# A minibinder series against ribosomal RNA large subunit methyltransferase H

The starting design is a 75-residue minibinder that lays its first and third helices against ribosomal RNA large subunit methyltransferase H from Clostridia. All structures and binding changes here are computed, with nothing measured at the bench.

Target sequence: MQVNLITIGSLKADYIQRGSDEFSKRLSRYTDLEIIEIKAEKLRSNLSDAEKDKIKKQEAERILKKMSNTAYSIALDYQGKHMTSKGLAKSINNLQLQGYSELDFIIGGTLGLHSQVKDAADHVLSLSNMTFTHEMARLILLEQIYRAFKILNGEEYHR

Starting design: GDNEPDDSPPFKTFVGQMAPYLKDMYKEHGFSKEFKEYKKKFKKVKTFKETLQVYEEATDKFEELAEEQAKAAKQ

Structure prediction before any mutation:
Amino acid sequence: MQVNLITIGSLKADYIQRGSDEFSKRLSRYTDLEIIEIKAEKLRSNLSDAEKDKIKKQEAERILKKMSNTAYSIALDYQGKHMTSKGLAKSINNLQLQGYSELDFIIGGTLGLHSQVKDAADHVLSLSNMTFTHEMARLILLEQIYRAFKILNGEEYHR
Amino acid sequence: GDNEPDDSPPFKTFVGQMAPYLKDMYKEHGFSKEFKEYKKKFKKVKTFKETLQVYEEATDKFEELAEEQAKAAKQ
């Protein structure tokens, strides 16, 4: 199965990049991972609600162009449904059994995802009830994907 | 490398992002007491490798506690 991580912006913090690289390396034993970074819009202080919405729409248009019509898509949002590591592993296993060959995870920029992306996604996932930076979300998501594949491969060996 | 001691501001910032995330996750599920062990471990990390190890151990423990809590709720 191919796993694509579609994300707005790049990692600026050195250690978050190193952590992301570590979990990406571990994932390579279980799946093909591609990280698709989309250029973030520059943010100024004092943005109005209308300006924030325009920026989110611009980012959403770029995200939608990168989303595959044949992939199962999961958008990250704090208002999404929470899932345990075992739950995520079961979801990935079921998708494989249904014949999906690609899985898209989507992380928005600093302002979050526009509703257009969330409406287009097959699922909206929450990692925690709290919000955190897109850089932390990316690191945590990569660790959770790794953990899910580790659980899935352990089940295959014992079952 | 990953095993080299580090007390730089970027390293301290990284540790300071990892620990509060886990603390809040534990607290939200009623496991604040169980996090005390990992709070101490995060204060002692000196390397990138140690920091990831503590994060992974805390996540393993959290999943164990959450599973036990779910079993108790079904009884």

Binder helix 1 runs from target Tyr15, across a hydrophobic patch around Met136, to the target loop bearing Ser128. Helix 3 passes target Phe23, Glu143 and Arg147 and reaches Ser85 and Lys86. The binder's N-terminal loop adds polar contacts with target Tyr15 and Arg18. Every edit is to the binder.

## Design 1: Asp2 to Met and Phe11 to Leu

Asp2 to Met and Phe11 to Leu are evaluated together, and the predicted effect on binding is strongly unfavorable. Asp2 forms a salt bridge with target Arg18, which methionine only grazes. In helix 1, Phe11 rests against target Tyr15, while leucine finds no lasting contact. The hydrogen bond from binder Asp6 to that tyrosine also goes. Either edit could be responsible.

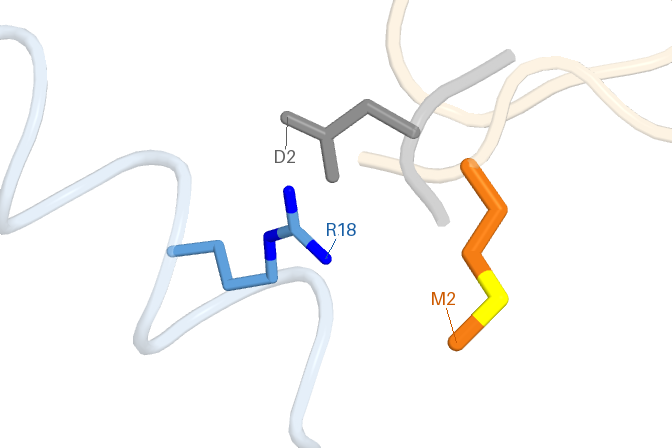
Asp2 to Met near target Arg18, with the old binder overlaid on the new pose, the old side chain gray, the new one orange and the target blue. Each close-up shows one of several predicted models, with close polar atoms joined by dashes; the text counts only contacts that most of the models share.

## Design 2: Asp6 to Leu and Thr59 to Tyr

Computed against the start, Asp6 to Leu with Thr59 to Tyr is negative for binding. Leucine in the loop cannot make the aspartate's hydrogen bond to target Tyr15. In helix 3, Tyr59 lies against target Arg147 as threonine does, so the larger ring seems to offer little compensation.

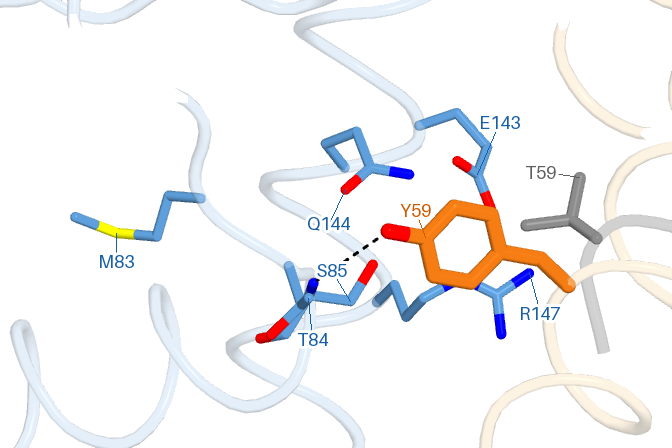
Thr59 to Tyr among target Ser85, Glu143, Gln144 and Arg147.

## Design 3: Asp2 to Phe and Thr59 to Arg

Changing Asp2 to Phe and Thr59 to Arg is predicted to hurt binding. Phe2 leans on target Arg18 but gives up the salt bridge. Arg59 gains a hydrogen bond to target Gln144 while bringing positive charge close to target Arg147. Both edits plausibly worsen the charge match with these arginines.

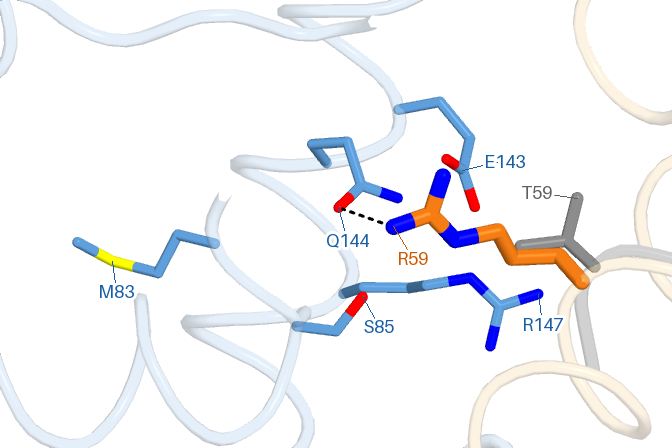
Thr59 to Arg beside target Gln144 and Arg147.

## Design 4: Asp2 to Ala and Glu63 to Asp

With Asp2 to Ala and Glu63 to Asp installed, the design is expected to be an inferior binder. Ala2 leaves target Arg18 behind. In helix 3, Asp63 keeps the hydrogen bond to target Ser85 but no longer nestles against it. Its charge is unchanged, so shorter reach may matter, though the lost salt bridge could also explain the result.

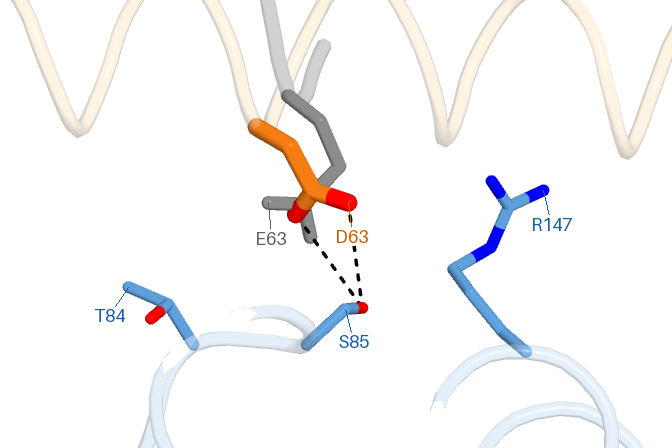
Glu63 to Asp near target Thr84, Ser85 and Arg147.

## Design 5: Asp2 to Ile and Leu52 to Arg

Predicted engagement of the target wanes sharply with Asp2 to Ile and Leu52 to Arg. The binder cannot be placed reliably, so its new contacts are unknown. In the start, Leu52 of helix 3 sits against target Glu22 and Phe23. A long, charged side chain may fit poorly there, and Ile2 also removes the charge that pairs with target Arg18.

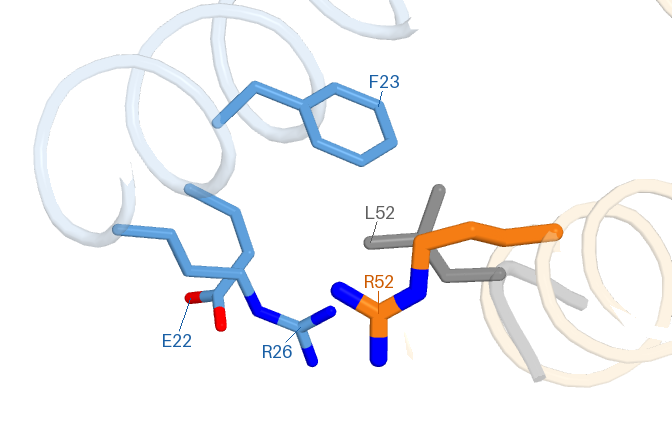
Leu52 to Arg with target Glu22, Phe23 and Arg26.

## Design 6: Asp6 to Leu and Phe48 to Gln

Binding-wise, the variant with Asp6 to Leu and Phe48 to Gln is predicted to be severely impaired. Its pose is too uncertain to interpret. Phe48 of helix 3 normally covers target Tyr15, Arg18 and Gly19. Glycine leaves an open patch of helix that probably suits a hydrophobic partner better than polar glutamine, though losing Asp6 may contribute. The start remains the best design so far.

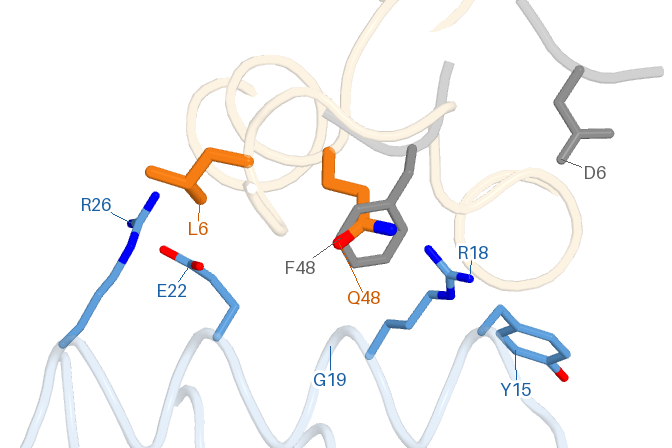
Phe48 to Gln and Asp6 to Leu with target Tyr15, Arg18 and Gly19.

## Design 7: Asp24 to Ser and Met25 to Arg

Asp24 to Ser and Met25 to Arg, both in helix 1, are evaluated for binding, and the computed call is favorable. Ser24 keeps the aspartate's contact with target Met130 and adds a hydrogen bond to target Ser128. Where Met25 has no stable partner, arginine donates a hydrogen bond to the backbone of target Met83. Such donors seem suited to the polar groups of these loops, though their shares cannot be separated. Both edits are carried forward.

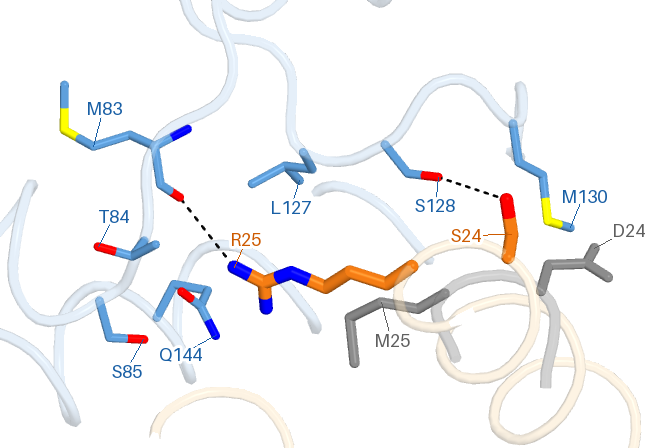
Asp24 to Ser and Met25 to Arg near target Met83, Ser128 and Met130.

## Design 8: Tyr21 to Met and Glu63 to Asn

Against design 7, the computed outcome of Tyr21 to Met with Glu63 to Asn is negative for binding. Met21 in helix 1 still touches target Phe132 and Ile140 but misses Ser128. Asn63 retains a hydrogen bond to target Ser85, losing the bond to its backbone and the packing against target Thr84 and Ser85. Binder Arg25 also releases target Met83, suggesting a looser fit along both loops.

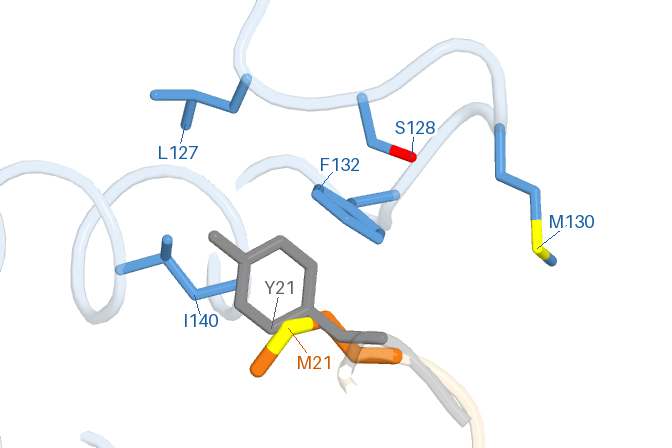
Tyr21 to Met beside target Ser128, Phe132 and Ile140.

## Design 9: Pro10 to Asp and Phe11 to Trp

The change of Pro10 to Asp and Phe11 to Trp greatly hurts predicted binding. Asp10 stays against target Tyr15 and gains a salt bridge to target Arg18, but approaches the like charge of target Asp14. Trp11, although aromatic, fails to settle on Tyr15, and binder Asp6 loses its hydrogen bond there. The bulkier ring may not fit this end of helix 1.

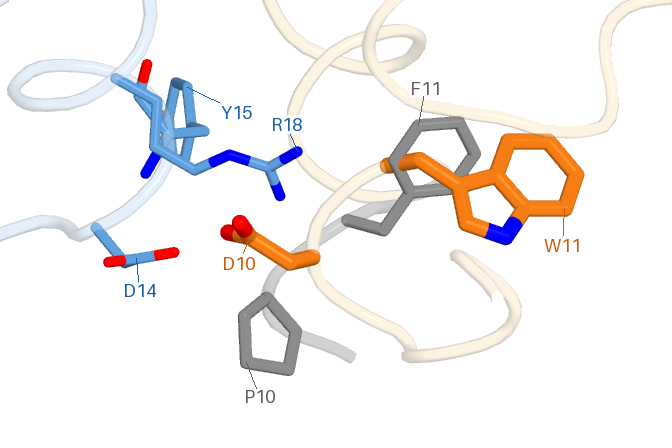
Pro10 to Asp and Phe11 to Trp near target Asp14, Tyr15 and Arg18.

## Design 10: Phe11 to Ser

With Phe11 to Ser alone, the design is expected to prove a far inferior binder. Serine only brushes target Tyr15, and binder Asp6 and Pro10 both lose hold of that residue. New contacts from binder Ser8 and Thr13 do not compensate. Phe11 appears to organize the cluster around the tyrosine, which also fits the large losses in the leucine and tryptophan designs.

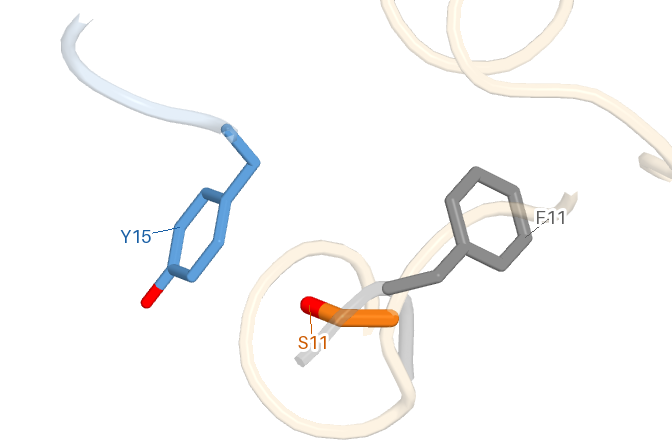
Phe11 to Ser beside target Tyr15.

## Design 11: Met18 to Leu and His29 to Tyr

Modelled engagement of the target intensifies with Met18 to Leu and His29 to Tyr, both in helix 1. Leu18 preserves the hydrophobic contact with target Met136. His29 has no consistent partner, whereas tyrosine reaches target Thr84, and binder Glu63 gains a hydrogen bond to the backbone of target Lys86. Better coverage there may explain the gain, but leucine could also contribute. Both edits are kept.

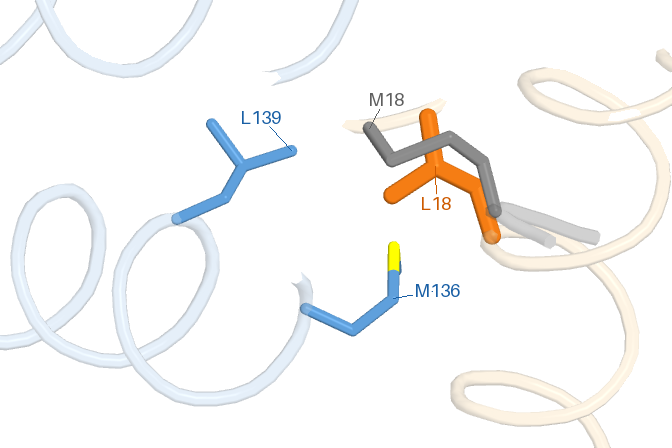
Met18 to Leu near target Met136 and Leu139.

## Design 12: Pro20 to Ala

In predicted binding, the Pro20 to Ala variant is improved over design 11. Both residues touch target Met130, and the contacts do not explain the gain. Proline lacks the amide hydrogen needed for regular helical bonding, so alanine may steady helix 1. This becomes the best design so far.

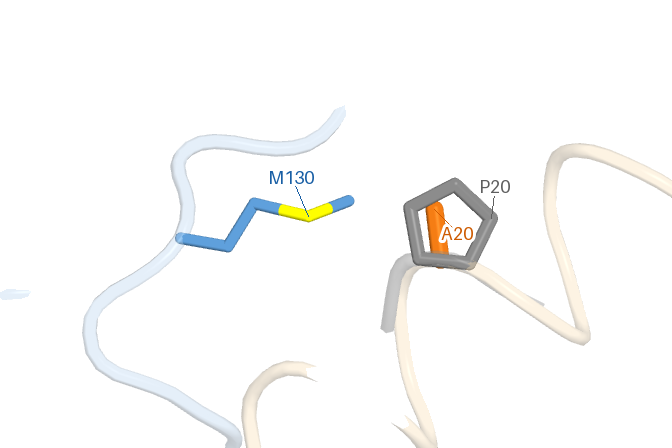
Pro20 to Ala beside target Met130.

## Design 13: Leu18 to Phe and Arg25 to Met

Leu18 to Phe with Arg25 to Met draws an unfavorable call for predicted binding. Phe18 spreads from target Met136 onto Leu139 and Ile140, but binder Phe14 loses its own contact with Leu139. Met25 trades the hydrogen bond to target Met83 for packing against target His82 and Ser128, and binder Glu28 loses its bond to that serine. The extra hydrophobic contact apparently does not repay what it displaces.

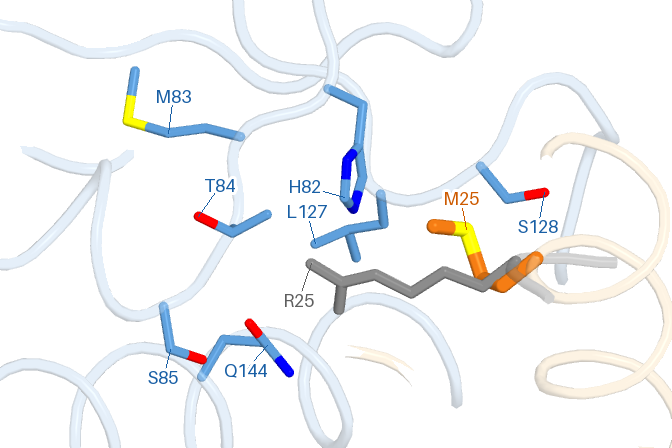
Arg25 to Met among target His82, Met83 and Ser128.

## Design 14: Phe48 to Leu

Computed against the best design so far, Phe48 to Leu is roughly flat for binding. Leucine still meets target Tyr15 and Arg18, though no longer Gly19, and the backbone of binder Gly1 picks up a hydrogen bond to Arg18. Alongside the glutamine design, this suggests that hydrophobicity matters more here than aromaticity. Phe48 is retained.

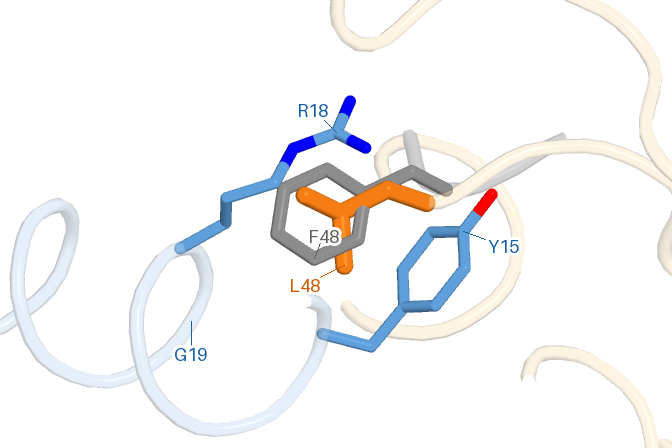
Phe48 to Leu near target Tyr15, Arg18 and Gly19.

## Design 15: Tyr55 to Val and Glu56 to Tyr

Changing Tyr55 to Val and Glu56 to Tyr in helix 3 is predicted to hurt binding badly. Tyr55 lies against target Phe23 and Glu143 and hydrogen bonds to the latter, while the short valine holds neither. Tyr56 keeps contact with Phe23 but replaces the salt bridge to target Arg26 with packing and a hydrogen bond. A tyrosine one position along seems no substitute for the original pair.

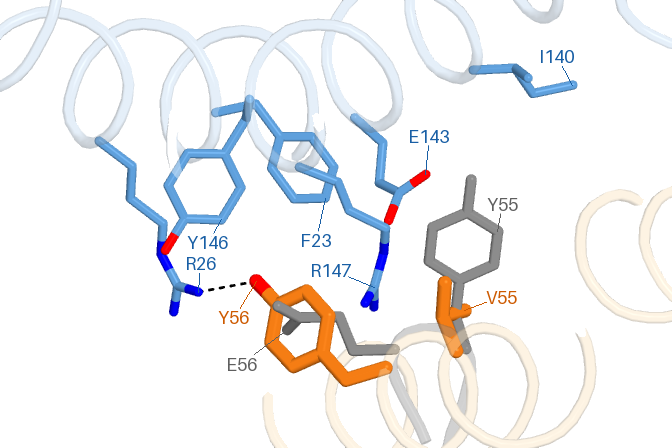
Tyr55 to Val and Glu56 to Tyr among target Phe23, Arg26, Glu143 and Arg147.

## Design 16: Gln17 to Tyr and Glu28 to Ser

With Gln17 to Tyr and Glu28 to Ser in helix 1, the prediction is an inferior binder. Tyr17 keeps target Met136 and adds Ile16. Ser28, however, loses the glutamate's hydrogen bonds to target Ser128 and the Asn129 backbone, probably for lack of reach. Binder Leu18, Ala20 and Tyr29 also lose their packing, a wider disturbance that either edit could cause.

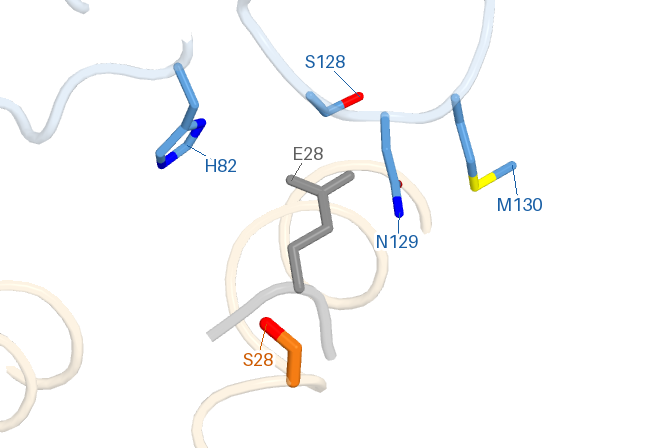
Glu28 to Ser near target Ser128 and Asn129.

## Design 17: Tyr21 to Phe and Glu63 to Leu

Computed engagement of the target wanes with Tyr21 to Phe and Glu63 to Leu. Phe21 preserves the tyrosine's contacts with target Leu127, Ser128, Phe132 and Ile140. Leu63 touches target Thr84 but cannot hydrogen bond to target Ser85 or the backbone there and at Lys86. That loss is the likelier cause, although the missing tyrosine hydroxyl is not tested alone.

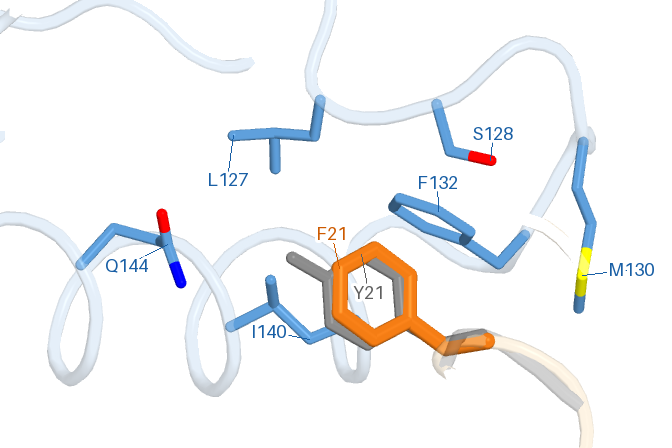
Tyr21 to Phe among target Leu127, Ser128, Phe132 and Ile140.

## Design 18: Tyr21 to Gly and Glu56 to Arg

Binding-wise, the variant with Tyr21 to Gly and Glu56 to Arg is heavily impaired in the prediction. Glycine vacates the ring's site, leaving only a glancing contact with target Phe132, and may loosen helix 1. Arg56 keeps a backbone hydrogen bond to target Arg147 but turns the salt bridge with target Arg26 into a meeting of like charges. Neither edit is kept.

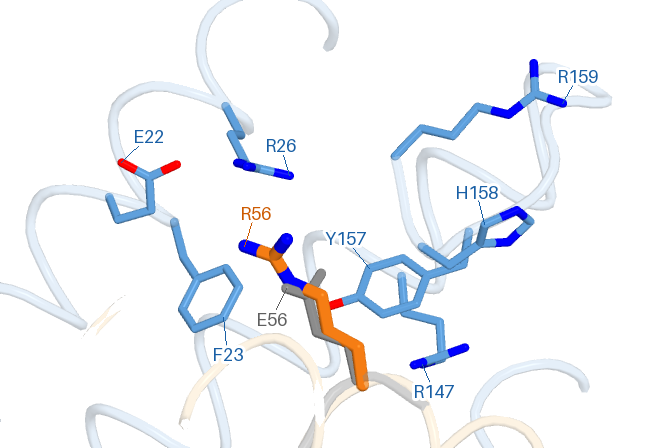
Glu56 to Arg near target Phe23, Arg26 and Arg147.

## The resulting design and the target's preferences

The best overall is design 12, which carries Met18 to Leu, Pro20 to Ala, Asp24 to Ser, Met25 to Arg and His29 to Tyr. Its interface is confidently modelled, and its predicted binding is far better than the start's.

Final sequence: GDNEPDDSPPFKTFVGQLAAYLKSRYKEYGFSKEFKEYKKKFKKVKTFKETLQVYEEATDKFEELAEEQAKAAKQ

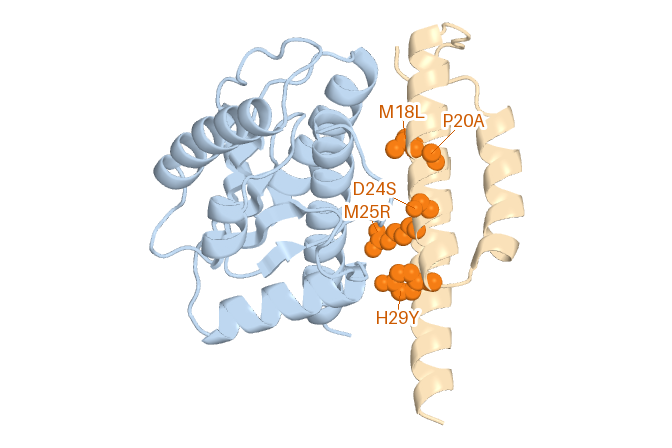
The final complex, with the target pale blue, the binder pale orange and side chains that differ from the start as orange spheres.

The predictions favor a hydrophobic cluster around target Tyr15, with phenylalanine at binder position 11 and phenylalanine or leucine at 48. Paired edits more tentatively support Leu52 and Tyr55 against target Phe23, Leu18 on target Met136, and an aromatic ring at 21 over target Phe132 and Ile140.

Along the target loops, they favor hydrogen bonding from binder Ser24, Arg25 and Glu28, with Tyr29 on target Thr84 and alanine at binder position 20. Acidic groups appear to suit binder positions 2, 6, 56 and 63, facing target Arg18, Tyr15, Arg26 and Ser85 respectively. The predictions argue against proline in the middle of helix 1, positive charge beside the target's arginines, small replacements for the rings at 11, 21 and 55, and hydrophobic contact added at the expense of hydrogen bonds or salt bridges.